# Designing a nanobody against a Brevundimonas tail specific protease domain-containing protein

Our target is a tail specific protease domain-containing protein from an unclassified Brevundimonas, and this sequence may be one domain of it: MAANAGVRDVRLLDPSIGYLRLSAFYAPDQAEPKLRAALLLLQDARGLILDLRQNGGGDADTANLLLSSLIDPKTTSVQSIETRSGLTPQALSTTSLPRFPSDRPVVVLVDRRTGSAAEFLAYSLQHEKRAIVIGSRTGGAAHMIGEPTRLPHSLSITIPNGRPVNHKTGGDWERLGVTPDQNGGDDPLHVARRWIETQDALGQGAR

Our starting binder is a nanobody: QVQLVESGGGLVQPGRSLRLSCAASGYNLYIYPIAWYRQAPGKQRELVASINSVGRTNYADSVKGRFTISRDNGKNTVYLQMNSLKPEDTAVYYCNVRNSDYWGQGTQVTVSS

Co-folded model of the target and the binder:
């Protein structure tokens, strides 16, 4: 477990902004305790920055579990998987992590190395309008890889045997990636912190 | 090109209602907080109501309980429902996108008998 199940940085930034950096999505039995601890530590933050830069993906069930902790608890599915046998809704996890409060803003940081299950998480949060995405366009790896398909003349290609279909967009992030809502520039973390600060600047009363 | 267009203003009698709309093109209104301001003749512009990206609202004391700000992200539009209007609510109403210089042209609300 040298990578701490992908949980690389858990911080409360000034002024009370939660920061969680995930380097990859490990299997749920390894990742769930670490994600639970991180979310408990951050549950009182005024906003959450979920840093997925350089996160190439990993276990889809773990990404699904984290997604479930951030979106409306009444939502049971955000996408379906299209295969040759049809289109089947992909259920969100019924095992819940501590929920980050829905009345607090969330930012996802992404970059060109953000891929696969990390793109699923960013794309879903964006189109559920739970989070904004800050950074640069991601790599665009959405489709599941299956057995190579043989072609004439000893050629072969790999044809994905399943693709996600988002319920809000009717599509996915394949080849085009996740398009950020805002460019991150030279300091995406600073852009994210500033955005979270704007959410309370309009005269919110003291607690 | 970003444009904000306020609409829904008009002349109404005291006690009546109006609903103002702020529609945007070329910009996604849910990303930043949106506020309604108003300016009466001879007075400073004042904050009336705001709504942030997660739906938290704030109101000036003078309108609390009478005005409601809301957002329709599918229509990229923010509304101000103004009930129980008083002559003191007479002003030009503007919408503004937080953290930008984006303002609309304003819409006149006049409350008089």
């Amino acid at each position: 477990m040298a990578a701490n199940a992908g949980v690389r940085d858990v911080r409360l930034l000034d002024p009370s902004i939660g920061y969680l950096r995930l380097s990859a999505f490990y299997a749920p039995d390894q990742a769930e305790p670490k994600l639970r601890a991180a979310l408990l530590l951050l549950q009182d933050a005024r906003g959450l920055i979920l840093d997925l830069r350089q996160n190439g993906g990993g276990d889809a069930d773990t990404a699904n579990l984290l997604l479930s902790s951030l979106i409306d608890p009444k939502t049971t599915s955000v996408q379906s998987i299209e295969t040759r046998s049809g289109l089947t809704p992909q259920a969100l996890s019924t095992t819940s992590l501590p929920r980050f409060p829905s009345d607090r803003p969330v930012v996802v940081l992404v970059d060109r190395r953000t891929g696969s299950a990390a793109e699923f998480l960013a794309y879903s949060l964006q189109h559920e309008k739970r989070a904004i995405v800050i950074g640069s366009r991601t790599g665009g790896a959405a489709h599941m890889i299956g057995e190579p398909t043989r072609l004439p003349h000893s050629l072969s290609i790999t044809i994905p045997n399943g693709r996600p279909v988002n319920h809000k967009t009717g599509g996915d992030w394949e080849r085009l990636g996740v398009t950020p809502d805002q460019n991150g520039g030279d300091d995406p973390l600073h852009v994210a912190r500033r955005w979270i600060e704007t959410q309370d600047a309009l005269g919110q009363g003291a607690r | 090109q970003v444009q904000l267009v306020e609409s829904g203003g008009g002349l109404v009698q005291p006690g009546r209602s109006l609903r103002l709309s702020c529609a945007a093109s070329g910009y996604n209104l849910y990303i930043y907080p949106i506020a309604w301001y108003r300016q009466a003749p001879g007075k400073q512009r004042e904050l009336v109501a705001s709504i942030n990206s997660v739906g938290r609202t704030n109101y000036a004391d003078s309108v609390k309980g009478r005005f409601t700000i809301s957002r329709d992200n599918g229509k990229n539009t923010v509304y101000l429902q103004m009930n129980s209007l008083k002559p003191e609510d007479t002003a030009v109403y503007y919408c503004n996108v937080r953290n930008s210089d984006y303002w609309g042209q304003g819409t006149q609300v006049t409350v008089s008998s």

The site includes the target's helical residues Trp195, Thr198, Gln199 and Asp200, and the following loop around Leu202 and Gly203. Nearby lie its Asp103 to Pro105, Lys129 to Ile132, Asp181 and Gln182. The nanobody meets this surface mostly through its first two binding loops, CDR1 and CDR2.

Numbering runs sequentially along each chain, without an antibody scheme, and every nanobody residue we discuss is numbered below 100, every target residue above. All the structures are models, and each verdict on binding is computed from them rather than measured. Each mutant is compared with the parent sequence, the best design up to that point.

Mutant 1. Arg98 to Lys, in CDR3, is predicted to be helpful. The arginine rests against the target's Leu202. Lysine keeps that contact and adds a hydrogen bond to the backbone of Gly203, while the framework's Leu47 gains contacts with Gly203 and Gln204. The shorter side chain may let this target loop settle closer. Lys98 joins the parent sequence.

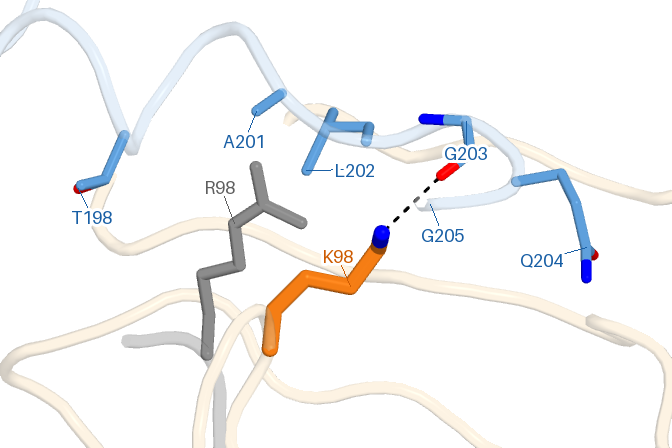
Arg98 to Lys near the target's Leu202 and Gly203, with the old side chain gray, the new one orange and target residues blue. Here and below, any dashes link polar atoms that lie close in one sampled model; some don't hold up in repeat predictions, and the text doesn't count them.

Mutant 2. For Asn52 to Ile, in CDR2, the prediction is very harmful. Asparagine hydrogen-bonds to the backbone of the target's Gln199 and lies against Gln199 and Leu202. Isoleucine's side chain cannot make that bond and touches only Gln199, and several CDR1 contacts go too. The amide seems to anchor the loop, so we keep it.

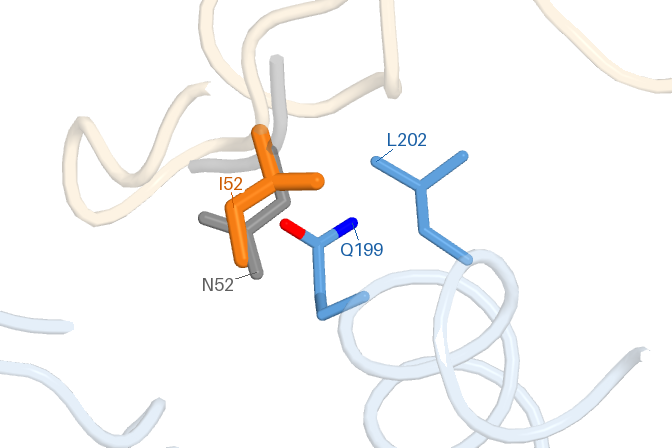
Asn52 to Ile beside the target's Gln199 and Leu202.

Mutant 3. Pro33 to Gln in CDR1, together with Ser53 to Leu in CDR2, is predicted to be very harmful. In the parent sequence, proline touches the target's Thr198, Gln199 and Leu202, while serine sits against Trp195 and hydrogen-bonds to Gln199. The mutant cannot be placed reliably on the target. Crowding is plausible, but we cannot blame either replacement alone, and both are dropped.

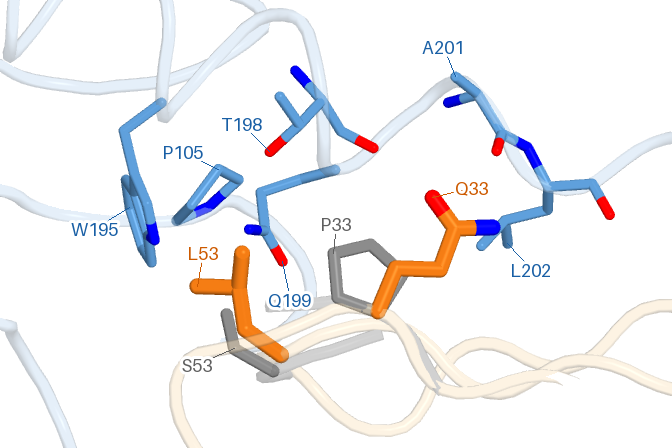
Pro33 to Gln and Ser53 to Leu, laid onto the parent's pose near the target's Trp195, Gln199 and Leu202.

Mutant 4. Asn28 to Glu in CDR1 comes with Asn58 to Tyr in CDR2, and the pair is predicted to be helpful. Asn28 only grazes the target's Lys129, whereas glutamate forms a salt bridge with it. Tyrosine gives up a hydrogen bond to the Leu202 backbone but lies across both Leu202 and Gly203. Either the charge pair or the broader packing could explain the gain, and both replacements go forward.

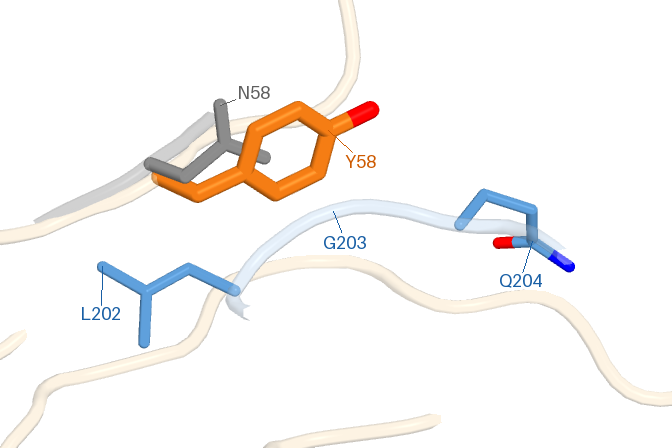
Asn58 to Tyr beside the target's Leu202, Gly203 and Gln204.

Mutant 5. Changing Ile31 to Ser, in CDR1, is predicted to do great harm. The backbone hydrogen bond to the target's Trp195 survives, as does contact with Ile132, but contact with Asp181 disappears. The neighboring Tyr32 and Pro33 lose packing as well, which suggests that isoleucine's bulk helps seat the loop. Ile31 stays.

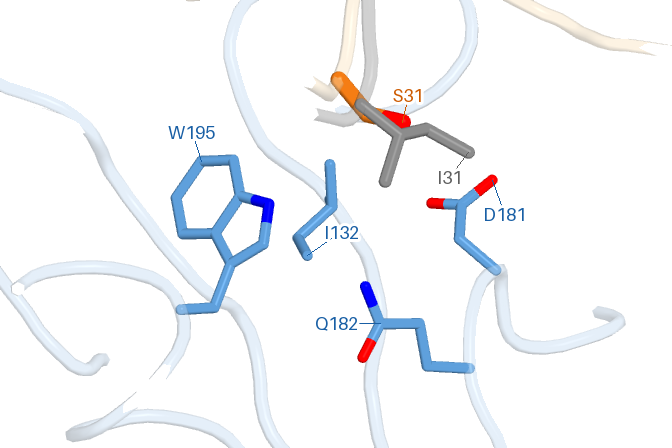
Ile31 to Ser among the target's Ile132, Asp181 and Trp195.

Mutant 6. Ser53 to Lys is predicted to be very harmful. Lysine reaches the target's Ala131, Ile132 and the backbone of Lys129, but serine's side-chain hydrogen bond to Gln199 is lost, along with the salt bridge from Glu28 to Lys129. The new contacts apparently fail to repay those losses, and we keep serine.

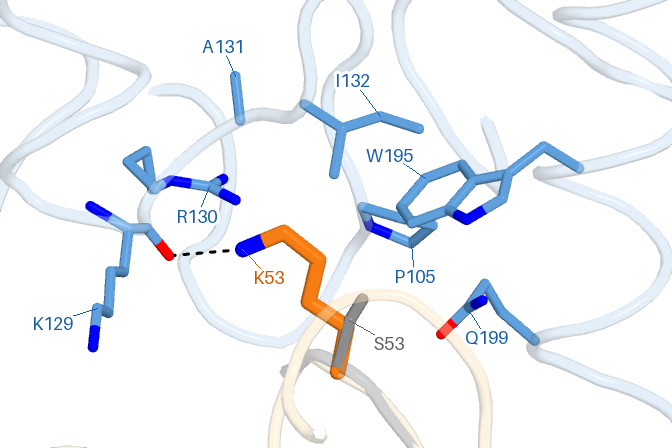
Ser53 to Lys with the target's Lys129, Ile132, Trp195 and Gln199.

Mutant 7. With Pro33 to Val, the prediction is helpful. Valine retains proline's contacts with the target's Gln199 and Leu202, though not Thr198. The nanobody's Ser50 gains packing against Leu202, while Tyr32 loses its contacts with Gln182 and Trp195. These shifts do not readily explain the improvement. Val33 enters the parent sequence.

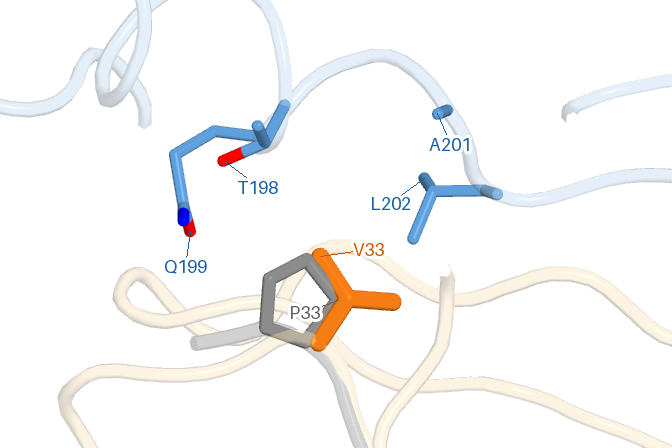
Pro33 to Val near the target's Thr198, Gln199 and Leu202.

Mutant 8. Tyr30 to Trp in CDR1 and Tyr58 to Asn in CDR2 are together predicted to be very harmful. Tyr30 lies against the target's Lys129 and Ile132 and hydrogen-bonds to the Ala131 backbone, while Tyr58 covers Leu202 and Gly203. The mutant yields no trustworthy arrangement of the complex, and we cannot separate the two effects. Both tyrosines remain.

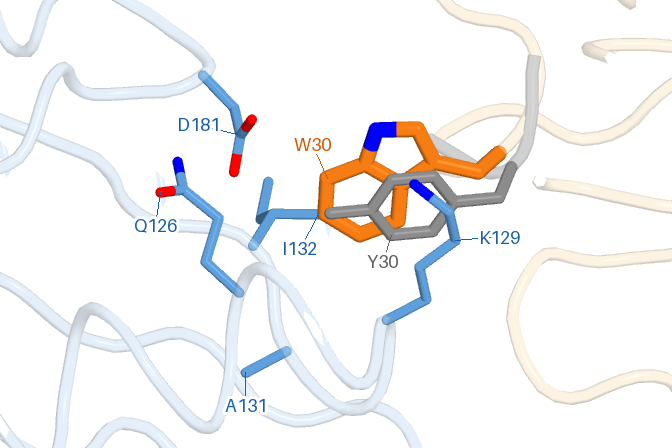
Tyr30 to Trp, laid onto the parent's pose near the target's Lys129, Ala131 and Ile132.

Mutant 9. Tyr58 to Gln is predicted to be harmful. Glutamine still touches the target's Leu202 and trades packing against Gly203 for a hydrogen bond to its backbone, while Asn52 loses contact with Leu202. A broad ring seems worth more here than the added bond, so the parent sequence stands.

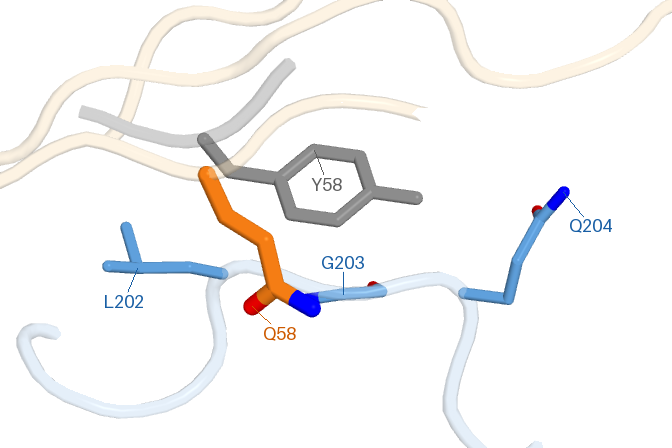
Tyr58 to Gln beside the target's Leu202 and Gly203.

Mutant 10. Asn99 to Asp, in CDR3, is predicted to be harmless, leaving things about level. Asparagine only brushes the target's Ala201 and Ala206, and aspartate is similarly marginal against Ala201 and Arg207. The position probably lies too far out for the charge to matter, and we keep Asn99.

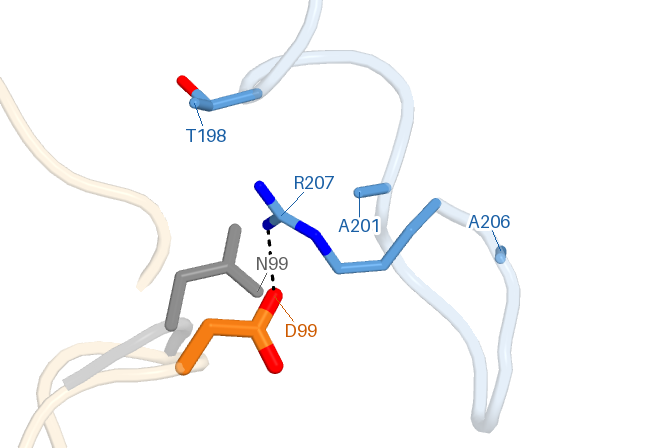
Asn99 to Asp near the target's Ala201, Ala206 and Arg207.

Mutant 11. For Tyr30 to Thr, the predicted effect is harmful. Threonine hardly reaches the target's Lys129 and loses both the Ile132 contact and the hydrogen bond to Ala131. Lys98 gains a bond to the backbone of Ala206, but that apparently does not compensate. Tyrosine stays.

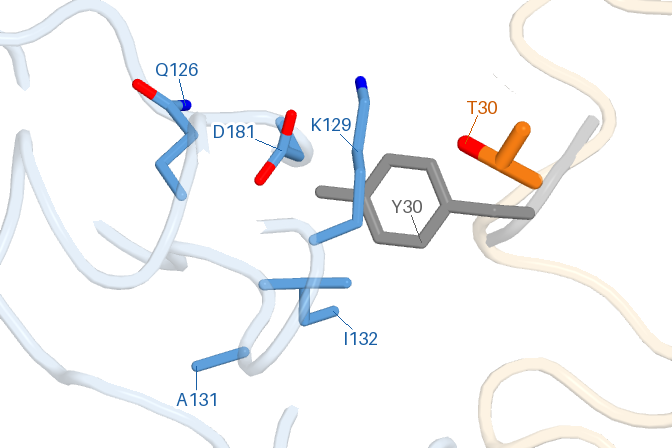
Tyr30 to Thr with the target's Lys129, Ala131 and Ile132.

Mutant 12. Asn52 to Tyr is predicted to be severely harmful. Where asparagine bonds to the backbone of the target's Gln199, tyrosine leaves us without a dependable model of the complex. Taken with the isoleucine result, this suggests a need for a compact polar side chain, and Asn52 is retained.

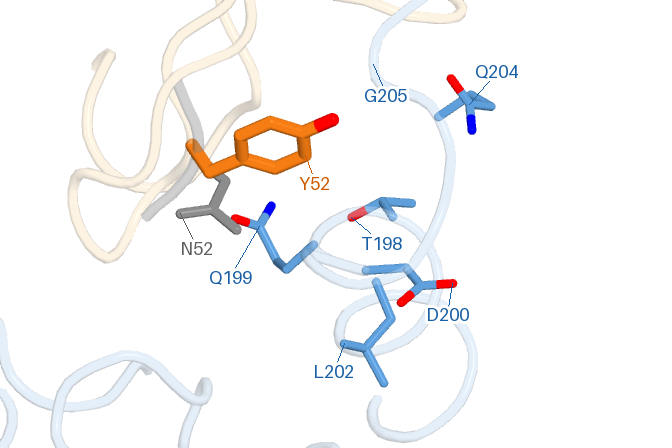
Asn52 to Tyr near the target's Gln199, Asp200 and Leu202.

Mutant 13. Taking Ser53 to Asp is predicted to be very harmful. Serine fits against the target's Trp195 and Gln199, but the aspartate mutant finds no convincing placement. Since lysine also fares badly, this spot may favor a small, neutral side chain over either charge. We keep serine.

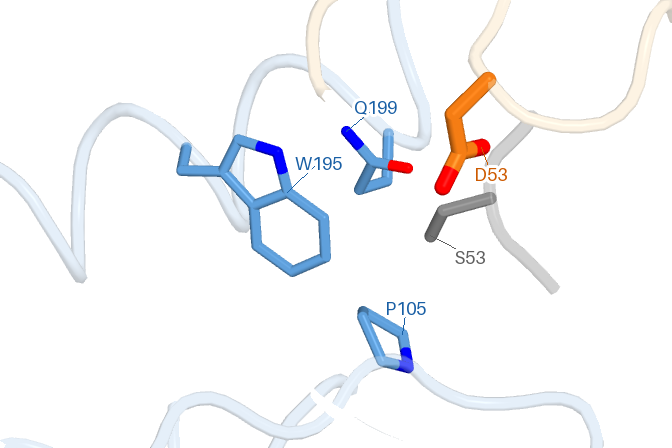
Ser53 to Asp among the target's Pro105, Trp195 and Gln199.

Mutant 14. Ser50 to Thr and Arg56 to Ser, both in CDR2, are predicted to be very harmful as a pair. Threonine preserves serine's packing and hydrogen bond with the target's Leu202. At position 56, however, the salt bridge to Asp200 and the hydrogen bond to the Asp103 backbone vanish. Losing arginine is the likelier cause, though no mutant isolates it. Neither replacement is kept.

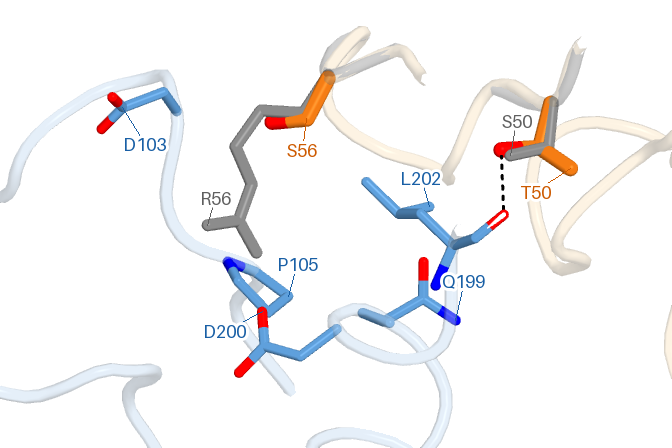
Ser50 to Thr and Arg56 to Ser with the target's Asp103, Asp200 and Leu202.

Mutant 15. Tyr58 to Leu is predicted to be harmful. Leucine touches the same target residues, Leu202 and Gly203, so its own contacts do not explain the decline. Elsewhere, Lys98 loses a hydrogen bond to the Ala201 backbone, perhaps reflecting a shifted fit. The parent sequence is unchanged.

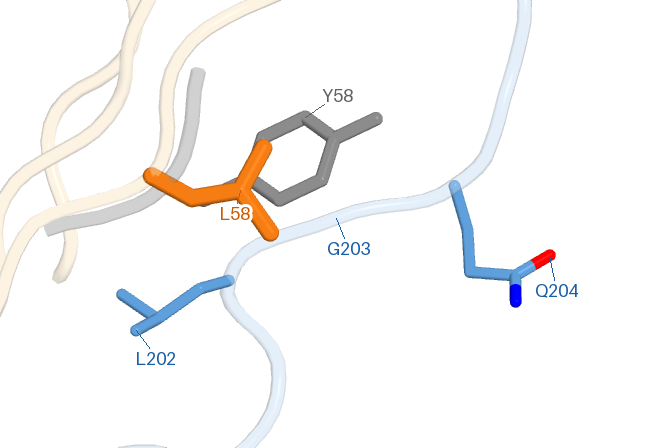
Tyr58 to Leu beside the target's Leu202 and Gly203.

Mutant 16. With Tyr58 to Asp, the predicted harm is large. Aspartate touches the target's Leu202 but not Gly203. Leu47 also loses its packing against Gln204, and Lys98 its hydrogen bond to Gly203. A short, charged side chain probably suits this stretch of leucine and backbone poorly, and we discard it.

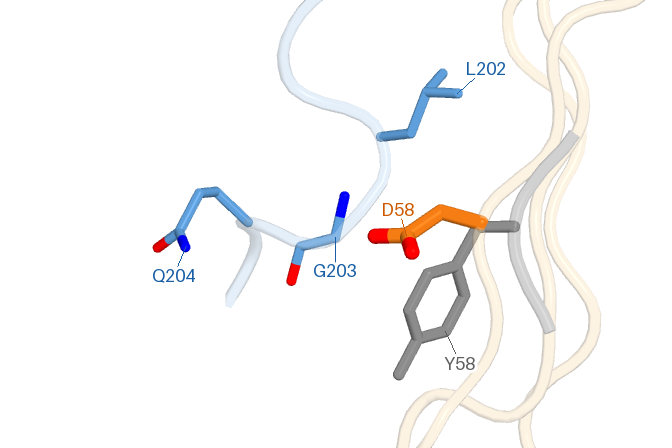
Tyr58 to Asp near the target's Leu202, Gly203 and Gln204.

Mutant 17. Tyr30 to Asp is predicted to be very harmful. Aspartate makes a salt bridge with the target's Lys129, but Glu28 loses its own bridge to that lysine. The ring's packing and the bond to Ala131 go too, as do contacts from Ile31 and the framework's Asn73. We seem merely to swap one charge pair for another at the cost of the ring, so Tyr30 stays.

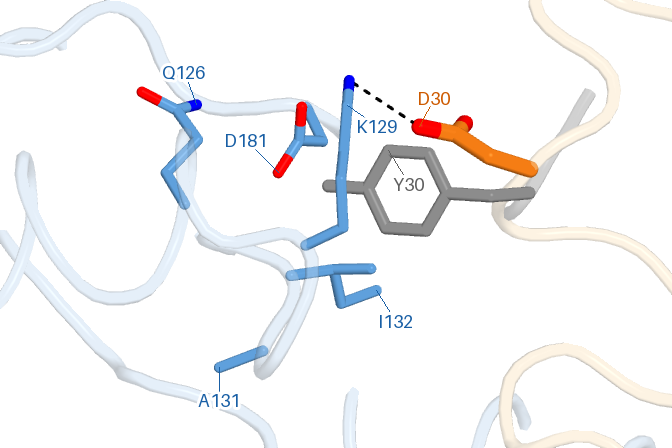
Tyr30 to Asp with the target's Lys129, Ala131 and Ile132.

The best design overall is mutant 7, which carries Asn28 to Glu, Pro33 to Val, Asn58 to Tyr and Arg98 to Lys. It is predicted to bind far better than the starting nanobody, and its interface is modeled with confidence.

Here is its sequence: QVQLVESGGGLVQPGRSLRLSCAASGYELYIYVIAWYRQAPGKQRELVASINSVGRTYYADSVKGRFTISRDNGKNTVYLQMNSLKPEDTAVYYCNVKNSDYWGQGTQVTVSS

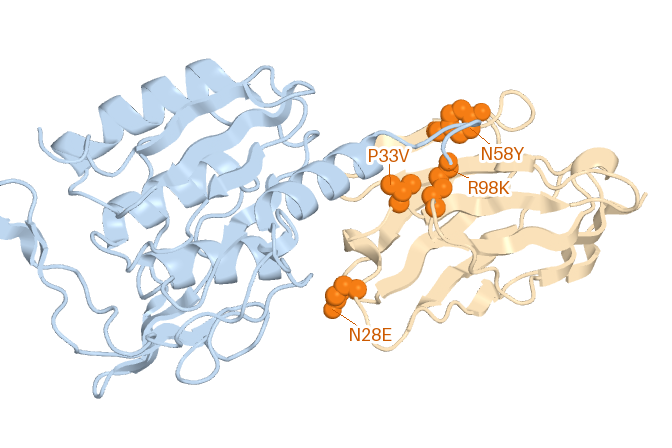
The whole final complex, with the target pale blue, the nanobody pale orange and side chains that differ from the start as orange spheres.

So what does this target want? Around its Trp195 and Gln199, the predictions favor compact, neutral hydrogen-bonding side chains, Asn52 and Ser53, flanked by hydrophobic Ile31 and Val33. Along its Leu202 and Gly203, they favor the aromatic Tyr58, with Lys98 bonding to the backbone. At its Lys129 to Ile132, they favor Tyr30, which both packs and hydrogen-bonds. Complementary charges also appear useful, Glu28 facing Lys129 and Arg56 facing Asp200, although neither is tested alone.

The predictions argue against bulky hydrophobic residues at nanobody position 52, charges at 53, and smaller side chains at 30, 31 or 58. They also warn against buying a new hydrogen bond or salt bridge at the price of a well-seated ring.